Sequence changes in an antibody Fv designed against a BrnT family toxin

The target is a BrnT family toxin from Polynucleobacter tropicus, with the sequence: MDFEWDLAKSNACRNSRNFDFAYVIAIFVDPTLLVEHDQRWDYGEERFRALGIVEGKVYVVVFTRRDKAIRIISARRANGMEVKRYEKNSSSQR

The starting Fv, with VH and VL each numbered sequentially, is: VH: EVQLVESGGGLVKPGGSLRLSCAASGYNIENYAVHWVRQAPGKGLEWIGYILEFLGKTHYNEKFKTRFTISVDKAKNSAYLQMNSLRAEDTAVYYCTRLTRGKTLTMYWGQGTLVTVSS VL: DIQMTQSPSSLSASVGDRVTITCRASEDISNKLAWYQQKPGKVPKLLIYDATSLKTGVPSRFSGTGSGTDYTLTISSLQPEDVATYFCQQLYSYPWTFGQGTKLEIK

A model of the two together, with the target as the first chain:
Amino acid sequence: MDFEWDLAKSNACRNSRNFDFAYVIAIFVDPTLLVEHDQRWDYGEERFRALGIVEGKVYVVVFTRRDKAIRIISARRANGMEVKRYEKNSSSQR
Amino acid sequence: EVQLVESGGGLVKPGGSLRLSCAASGYNIENYAVHWVRQAPGKGLEWIGYILEFLGKTHYNEKFKTRFTISVDKAKNSAYLQMNSLRAEDTAVYYCTRLTRGKTLTMYWGQGTLVTVSS
Amino acid sequence: DIQMTQSPSSLSASVGDRVTITCRASEDISNKLAWYQQKPGKVPKLLIYDATSLKTGVPSRFSGTGSGTDYTLTISSLQPEDVATYFCQQLYSYPWTFGQGTKLEIK
């Protein structure tokens, strides 16, 4: 599974949020990863939203399918409501 | 043109198994989530689960997760719903759907396939 | 699981009437709600998504309002072709759940 991203976006994430895309793609090995359709305005291409855990913290990653790669669009820490939704899903997916 | 066509429904005895098919045309099924939904006669809709093949991700309604399995055959551009240990309450029309979110929300539905579970 | 409760279960109205159907979620679903129309023997048709957004090609007499747990579908002037069963769906969290439906008939 190959990943790609805009380097400038990853650097901006690191500067403002103290992690980069290379770190956060570890969520894709989370067996209880919660994948949803992204609800934001978009450019006519399907975007997905993943809630997953890395080192005990839940992250939200927006991504899309590009040929043979997963393209990371944005990443942030999950808020309290998102953490609760992830935890509910994690329990049921056991 | 995007189309989804379900097949494989029929009459099955309680405790039996049945595999439903969802043939996709007009797009590569691997790249979009495929959802299965059912509607019992005279009743509302019930979400079964989805598969997003390019990620290897499935998600099941817990009600079905021990008896139903969703899969994709990329070569046939088709999704499947394997149903085991069927009961009378599983009698329903089964739909496969694709939900796409761009500028608007777009849903594609197949015509449905009827499964009847009866002694 | 988030339970969706529709009211009323059935409704009879005259052409030209304003019709309202309500949908209540057992918890806040943040406007992640869709409304569908289903005619007998047909697949469901999406009318409204994200609680208030009218799907392209759907007549403007249909509208959606609400927030939090309470949502409403309104038909401002009922037409004969609006005879159908209507139901809501929350898309906030898995499992996605649907209302039981409201059967709309003409008097």
């Amino acid at each position: 599974m190959d990943f790609e991203w805009d380097l400038a976006k990853s650097n901006a994430c690191r500067n403002s949020r103290n992690f980069d895309f290379a770190y956060v793609i570890a969520i894709f090995v989370d067996p209880t990863l919660l994948v949803e359709h992204d609800q934001r305005w978009d450019y006519g291409e399907e975007r997905f939203r993943a809630l997953g855990i890395v080192e005990g913290k839940v992250y939200v990653v927006v991504f899309t399918r590009r040929d043979k790669a997963i393209r990371i669009i944005s990443a942030r820490r999950a808020n309290g409501m998102e953490v609760k939704r992830y935890e509910k899903n994690s329990s049921s997916q056991r | 043109e995007v189309q989804l066509v379900e097949s494989g429904g029929g009459l099955v005895k309680p405790g039996g198994s049945l595999r439903l098919s969802c043939a996709a045309s007009g797009y590569n099924i691997e790249n979009y989530a495929v959802h299965w939904v059912r509607q019992a006669p005279g009743k509302g809709l019930e979400w079964i689960g989805y598969i997003l093949e390019f990620l290897g991700k499935t998600h099941y309604n817990e009600k079905f997760k021990t008896r139903f399995t969703i899969s994709v055959d990329k070569a046939k551009n088709s999704a499947y719903l394997q149903m085991n240990s069927l009961r009378a309450e599983d009698t329903a029309v089964y739909y496969c759907t694709r939900l796409t979110r761009g500028k608007t929300l777009t849903m594609y539905w197949g015509q449905g396939t009827l499964v009847t579970v009866s002694s | 699981d988030i339970q969706m409760t529709q009211s009323p279960s059935s409704l009879s109205a005259s052409v030209g009437d304003r019709v309202t159907i309500t949908c209540r979620a057992s918890e806040d679903i943040s406007n992640k709600l869709a409304w569908y129309q289903q005619k007998p023997g047909k697949v469901p048709k999406l009318l409204i998504y994200d609680a208030t957004s009218l799907k392209t090609g759907v007549p403007s007499r249909f509208s959606g309002t609400g927030s939090g747990t309470d949502y409403t579908l309104t038909i401002s002037s009922l037409q004969p072709e609006d005879v159908a069963t209507y139901f809501c769906q929350q898309l906030y969290s898995y499992p996605w759940t649907f209302g039981q439906g409201t059967k709309l008939e003409i008097k």

All structures and shifts in binding described here are computed predictions, and none has been confirmed by experiment.

(1) If VH Arg101→Lys is made, the starting design is predicted to remain by far the better binder. The arginine, in CDR-H3, rests against target Gln39, whereas the lysine variant cannot be placed on the target with confidence. Lysine keeps the positive charge, and the original contact does not explain so large a loss. The starting design stays as the running best.

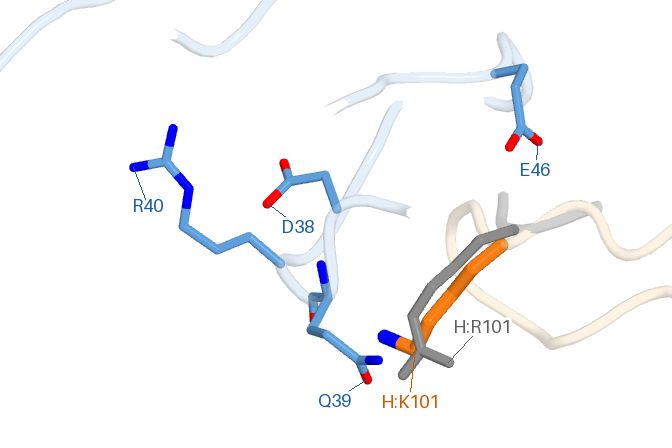
VH Arg101→Lys, overlaid on the earlier pose, with the old side chain in gray, the new one in orange and target Asp38, Gln39, Arg40 and Glu46 in blue. Dashes in these pictures mark polar contacts in a single prediction; the text counts only contacts that most of the models share.

(2) One would expect the VH Thr58→Val/Gly102→Ser variant to bind more tightly than the running best. Position 58 in CDR-H2 only grazes target Gln93, before and after. In CDR-H3, the glycine has no stable contact, while the serine lightly touches target Trp41, Asp42 and Glu45. A small polar side chain may suit this acidic loop or restrain CDR-H3, although neither change is tested alone. Both are carried forward.

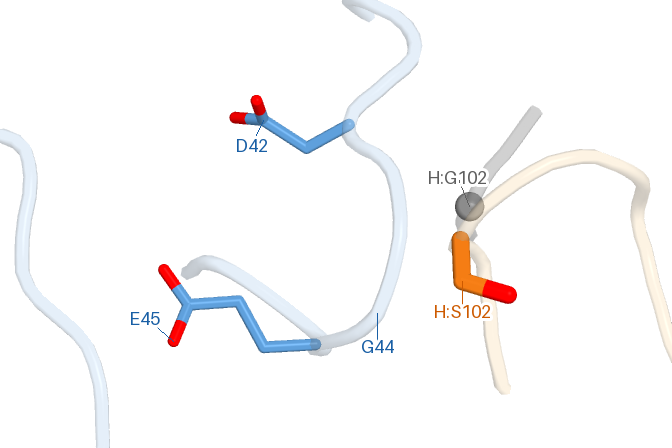
VH Gly102→Ser beside target Asp42, Gly44 and Glu45.

(3) Introducing VH Leu52→Asn/Phe54→Leu/Lys103→Glu and VL Tyr94→Pro sharply lowers the predicted affinity. In the running best, VH Leu52 and Phe54 of CDR-H2 both meet target Phe48, and VH Phe54 also reaches target Phe63, Arg65 and Ile70. VH Lys103 lies against target Tyr43, and VL Tyr94 against target Leu34. The variant yields no reliable complex and is discarded. Reduced hydrophobic packing and a new negative charge beside an acidic loop are both plausible causes.

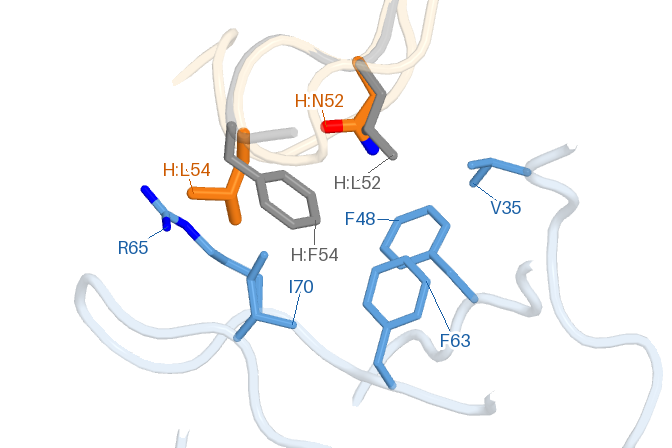
VH Leu52→Asn/Phe54→Leu, overlaid on the earlier pose, with target Val35, Phe48, Phe63, Arg65 and Ile70.

(4) In the variant with VH Asn28→Thr/Leu52→Asn/Leu55→Ile and VL Tyr94→Leu, modelled binding is much weaker than in the running best. VH Asn28 has no lasting contact to lose, but VH Leu55 sits among target Met1, Phe28, Val35 and Phe63. A β-branched isoleucine there, or a polar asparagine beside target Phe48, may fit this nonpolar surface poorly. The VL tyrosine that covers target Leu34 is also removed. With no dependable pose, these possibilities remain unresolved.

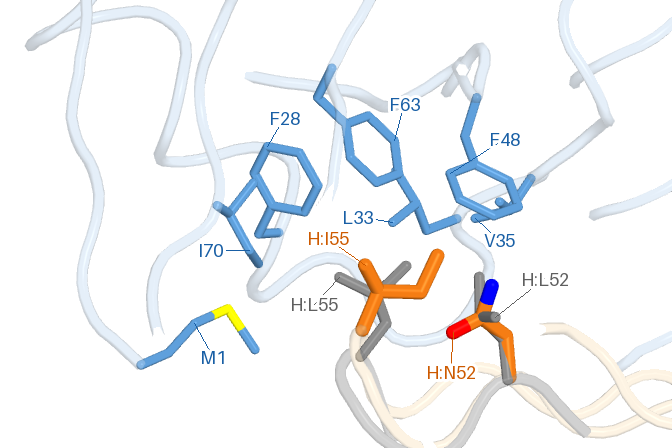
VH Leu52→Asn/Leu55→Ile, overlaid on the earlier pose, with target Met1, Phe28, Val35, Phe48 and Phe63.

(5) The variant with VH Phe54→Leu/Ser102→Gly/Lys103→Ile and VL Lys55→Gln is predicted to bind far worse. Its position on the target is uncertain. VL Lys55 in CDR-L2 makes no persistent contact, so the VH changes are the likelier causes. They remove the aromatic ring beside target Phe48 and Phe63, undo the serine gained in variant 2, and replace the lysine that meets target Tyr43.

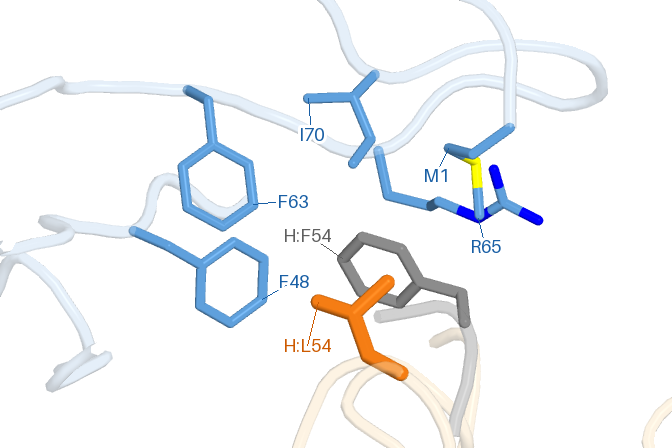
VH Phe54→Leu among target Met1, Phe48, Phe63, Arg65 and Ile70.

(6) If VH Asn31→Phe/Tyr32→Phe/Thr100→Val and VL Leu91→Ile are made, the running best is expected to remain much the better binder. In CDR-H1, Asn31 hydrogen-bonds to target Arg65. VH Tyr32 and Thr100 both lie against target Glu46, while VL Leu91 only brushes target Gln39. Each VH change strips a polar group from beside a charged target residue, which may be why no convincing complex emerges.

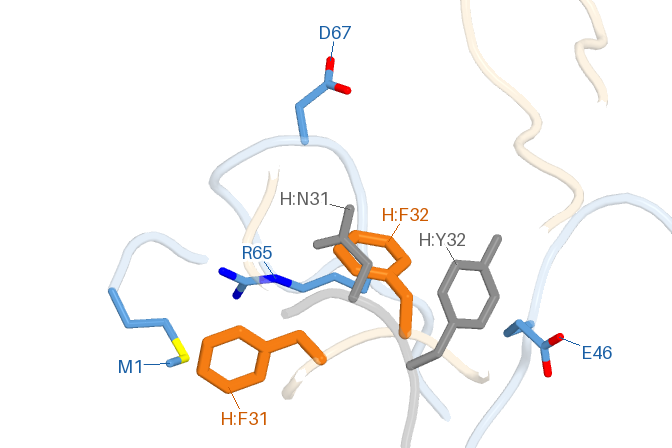
VH Asn31→Phe/Tyr32→Phe near target Met1, Glu46, Arg65 and Asp67.

(7) One would expect the variant with VH Phe54→Leu and VL Tyr49→Arg to bind much more weakly than the running best. No trustworthy pose is obtained. VL Tyr49, a framework residue, scarcely reaches target Trp41, whereas VH Phe54 is surrounded by target Phe48, Phe63, Arg65 and Ile70. Leucine probably cannot reproduce the packing of a flat ring, although harm from the new arginine cannot be excluded.

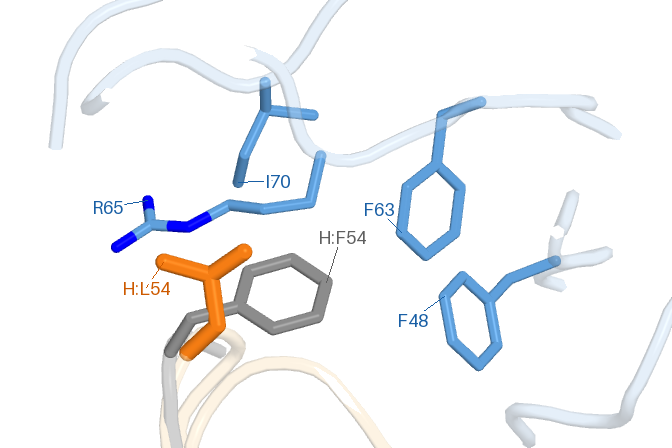
VH Phe54→Leu, overlaid on the earlier pose, with target Phe48, Phe63, Arg65 and Ile70.

(8) Introducing VH Phe54→Val/Thr100→Asn greatly lowers the computed affinity. Valine is smaller than leucine and would presumably leave more of the surface around target Phe48 and Phe63 uncovered. The CDR-H3 change also replaces the threonine lying against target Glu46. Because the binding mode is undetermined, neither effect can be inspected directly.

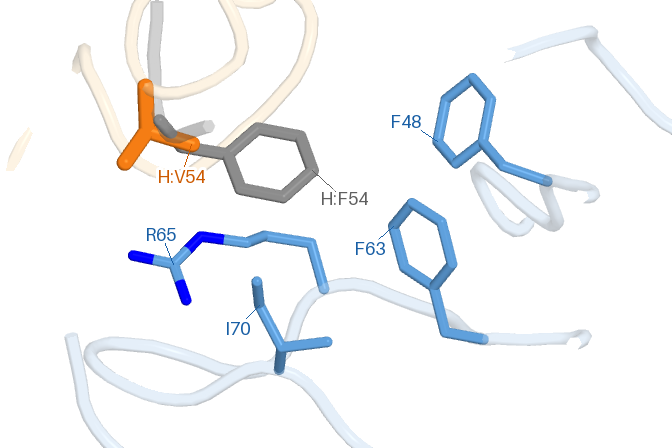
VH Phe54→Val facing target Phe48, Phe63, Arg65 and Ile70.

(9) In the variant with VH Leu52→Ile/Phe54→Ser/Ser102→Thr and VL Tyr94→Arg, predicted binding is far weaker than in the running best. Serine offers almost no nonpolar surface to target Phe48 and Phe63, and arginine brings a charge to where the tyrosine meets target Leu34. The other changes add β-branching near target Phe48 and the acidic loop. Any of these could contribute, as the complex cannot be modelled reliably. Variant 2 remains the running best.

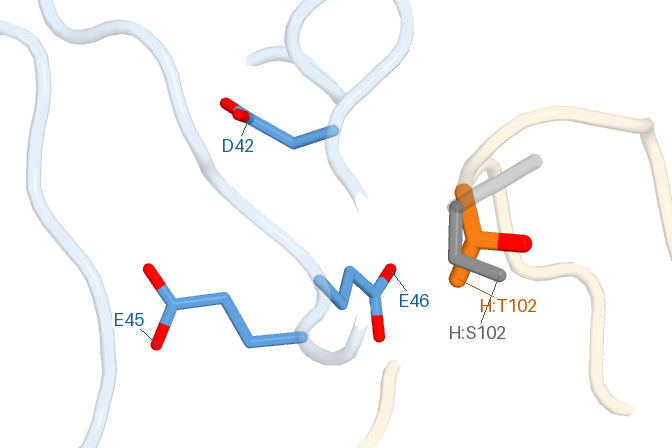
VH Ser102→Thr, overlaid on the earlier pose, with target Asp42, Glu45 and Glu46.

(10) The VL Ser93→Asp variant is predicted to bind the target better. In the running best, this CDR-L3 serine has no consistent partner. Aspartate packs against target Arg85, forms a salt bridge with Lys88 and hydrogen-bonds to Asn89, suggesting that its charge complements this basic helix. Elsewhere, VL Tyr92 gains packing with target Arg85 and VH Leu55 with target Ile70, while VH His59 trades its hydrogen bond to target Asn89 for packing. The change is kept.

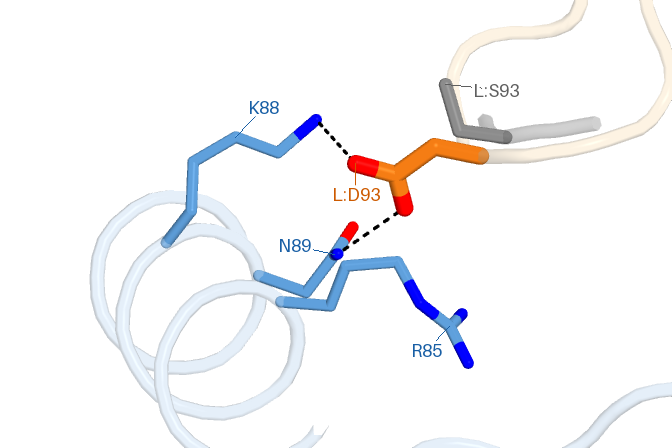
VL Ser93→Asp with target Arg85, Lys88 and Asn89.

(11) If VH Arg98→Asn/Arg101→Asn and VL Lys32→Arg are made, the running best is predicted to be outperformed. In CDR-L1, the lysine's packing against target Gln39 gives way to a salt bridge between the arginine and target Asp38, despite the like charges of target Arg40 and Arg49 nearby. VH position 98 has no regular contact in either form, and the glancing contacts of VH position 101 narrow to target Gln39, so arginine is evidently not essential there. VH Ser102 now meets target Gln39 and VH Thr104 hydrogen-bonds to target Asp42, while VH Leu55 and Leu99 lose some packing. The gain cannot be assigned to one change, and all three are carried forward.

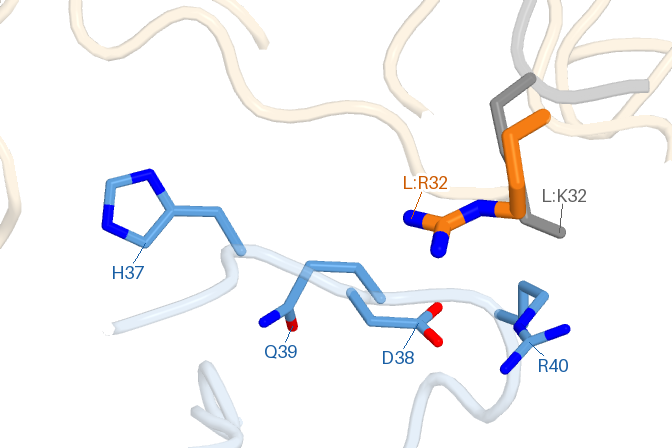
VL Lys32→Arg beside target His37, Asp38, Gln39 and Arg40.

(12) One would expect the VL Tyr94→Pro variant to bind more weakly than the running best. Proline preserves this CDR-L3 position's packing against target Leu34 and its backbone hydrogen bond to target Lys88, but loses the hydrogen bond to the backbone of target Val35. That loss is a reasonable explanation, although contacts also shift elsewhere, with VH Thr104 moving from target Asp42 to Gly44. The tyrosine is retained.

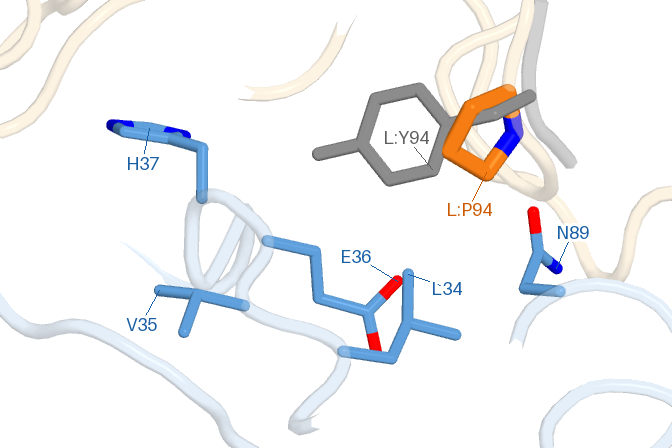
VL Tyr94→Pro with target Leu34, Val35, Glu36, His37 and Asn89.

(13) Introducing VH Leu52→Met/Leu99→Tyr/Thr100→Ser and VL Tyr49→Gln raises the predicted affinity. The flexible, nonpolar methionine keeps the contact with target Phe48 and extends to Val35. Where VH Leu99 had no firm contact, tyrosine lies against target His37 and hydrogen-bonds through its backbone to Gln39. VL Gln49, also replacing an unengaged residue, packs against and hydrogen-bonds to target Gln39, while VH Ser100 remains peripheral. CDR-H3 gives up its bonds to target Asp42 and gains contacts with Glu45 and Glu46. Fuller engagement of the target from Val35 to Gln39 may underlie the improvement, and all four changes enter the running best together.

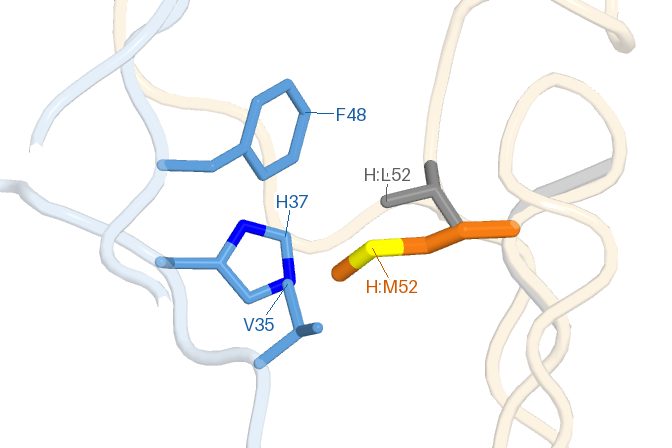
VH Leu52→Met with target Val35, His37 and Phe48.

(14) In the variant with VH Tyr99→Met/Leu105→Lys and VL Trp96→Leu, computed binding is much weaker than in the running best. VH Tyr99 and VL Trp96 both press against target His37, whereas the methionine only skims it and the new VL leucine loses touch. VH position 105 stays marginal to target Glu46. The hydrogen bond from VH His35 to target His37 also disappears, as does some packing by VH Tyr32 and Phe54. New contacts from VL Arg32 apparently cannot make up for dismantling the aromatic surroundings of the target histidine.

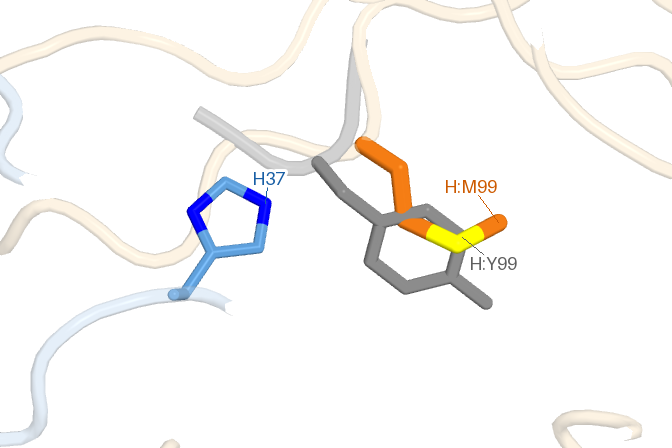
VH Tyr99→Met beside target His37.

(15) The VH Lys57→Leu variant is predicted to bind far worse. This CDR-H2 lysine hydrogen-bonds to the backbone of target Leu33 and to target Gln93, which a leucine side chain cannot do. The variant has no well-defined pose, but the change is isolated, so the loss traces to this position and probably to those polar contacts.

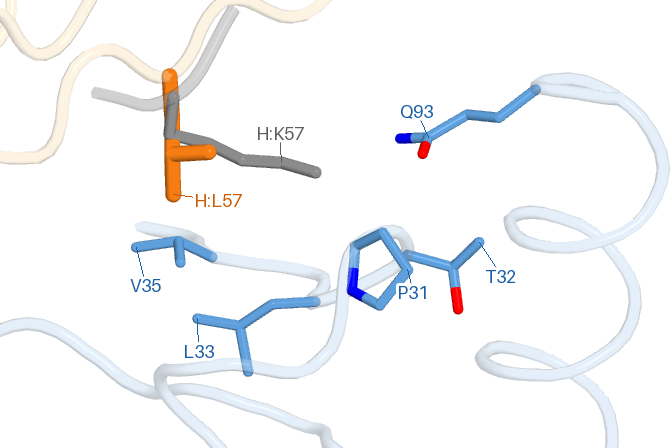
VH Lys57→Leu near target Pro31, Thr32, Leu33, Val35 and Gln93.

(16) If VH Phe54→Trp/Tyr99→Leu/Asn101→Trp is made, the running best is expected to remain the better binder by a wide margin. VH Trp54 still meets target Phe48, Phe63 and Arg65, but the salt bridge from VH Glu30 to that arginine is lost, perhaps through crowding. VH Leu99 leaves target His37 and Gln39, and VH His35 again loses its hydrogen bond. VH Trp101 only grazes target Gln39 and lacks the asparagine's backbone bond to target Glu46. The loss cannot be apportioned, and none of the changes is kept.

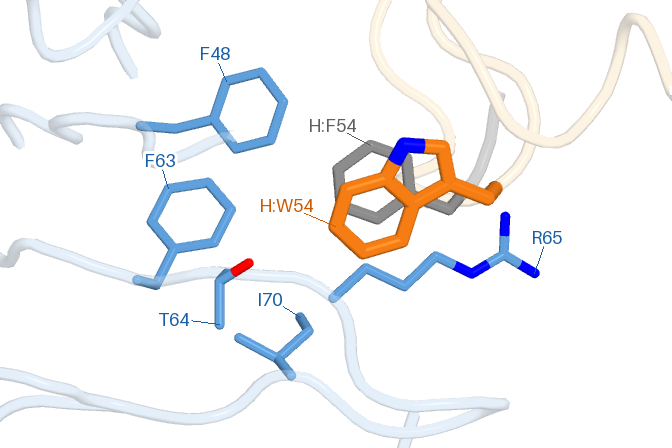
VH Phe54→Trp among target Phe48, Phe63, Thr64, Arg65 and Ile70.

The best design overall is variant 13, which is predicted to bind far better than the starting Fv. It carries VH Leu52→Met/Thr58→Val/Arg98→Asn/Leu99→Tyr/Thr100→Ser/Arg101→Asn/Gly102→Ser and VL Lys32→Arg/Tyr49→Gln/Ser93→Asp, giving the sequence: VH: EVQLVESGGGLVKPGGSLRLSCAASGYNIENYAVHWVRQAPGKGLEWIGYIMEFLGKVHYNEKFKTRFTISVDKAKNSAYLQMNSLRAEDTAVYYCTNYSNSKTLTMYWGQGTLVTVSS VL: DIQMTQSPSSLSASVGDRVTITCRASEDISNRLAWYQQKPGKVPKLLIQDATSLKTGVPSRFSGTGSGTDYTLTISSLQPEDVATYFCQQLYDYPWTFGQGTKLEIK

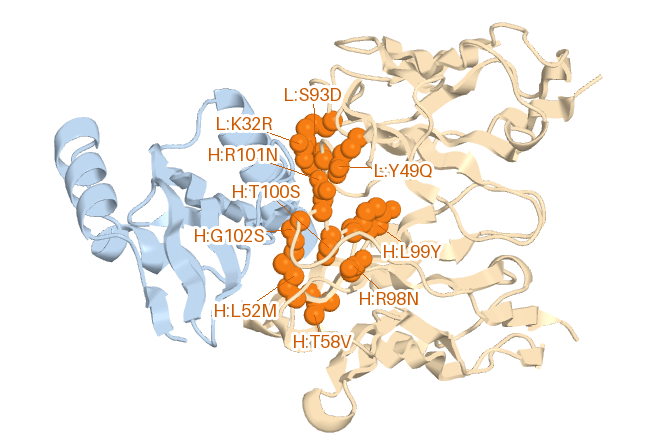
The final complex, with the target in pale blue, the binder in pale orange and the side chains that differ from the start as orange spheres.

Against this target, the predictions favor a nonpolar CDR-H2 surface, formed by VH Met52, Phe54 and Leu55, over target Phe28, Val35, Phe48, Phe63 and Ile70. Every variant that replaces VH Phe54 fares much worse, although that position is never changed alone. They also favor aromatic residues at VH 99 and VL 96 around target His37, supported by a hydrogen bond from VH His35.

Around this core, the predictions favor matched polar groups. Single changes support aspartate at VL 93 facing target Arg85, Lys88 and Asn89, lysine at VH 57 bonding to target Leu33 and Gln93, and tyrosine at VL 94 bonding to the target Val35 backbone. Combined changes give less direct support to glutamine at VL 49 beside target Gln39, small polar residues at VH 100 to 102, and retention of VH Glu30, Asn31 and Tyr32 near target Arg65 and Glu46. The predictions argue against shrinking or enlarging VH Phe54, placing asparagine at VH 52 or lysine at VH 101, removing the rings around target His37, and exchanging hydrogen-bonding side chains at the interface for purely nonpolar ones.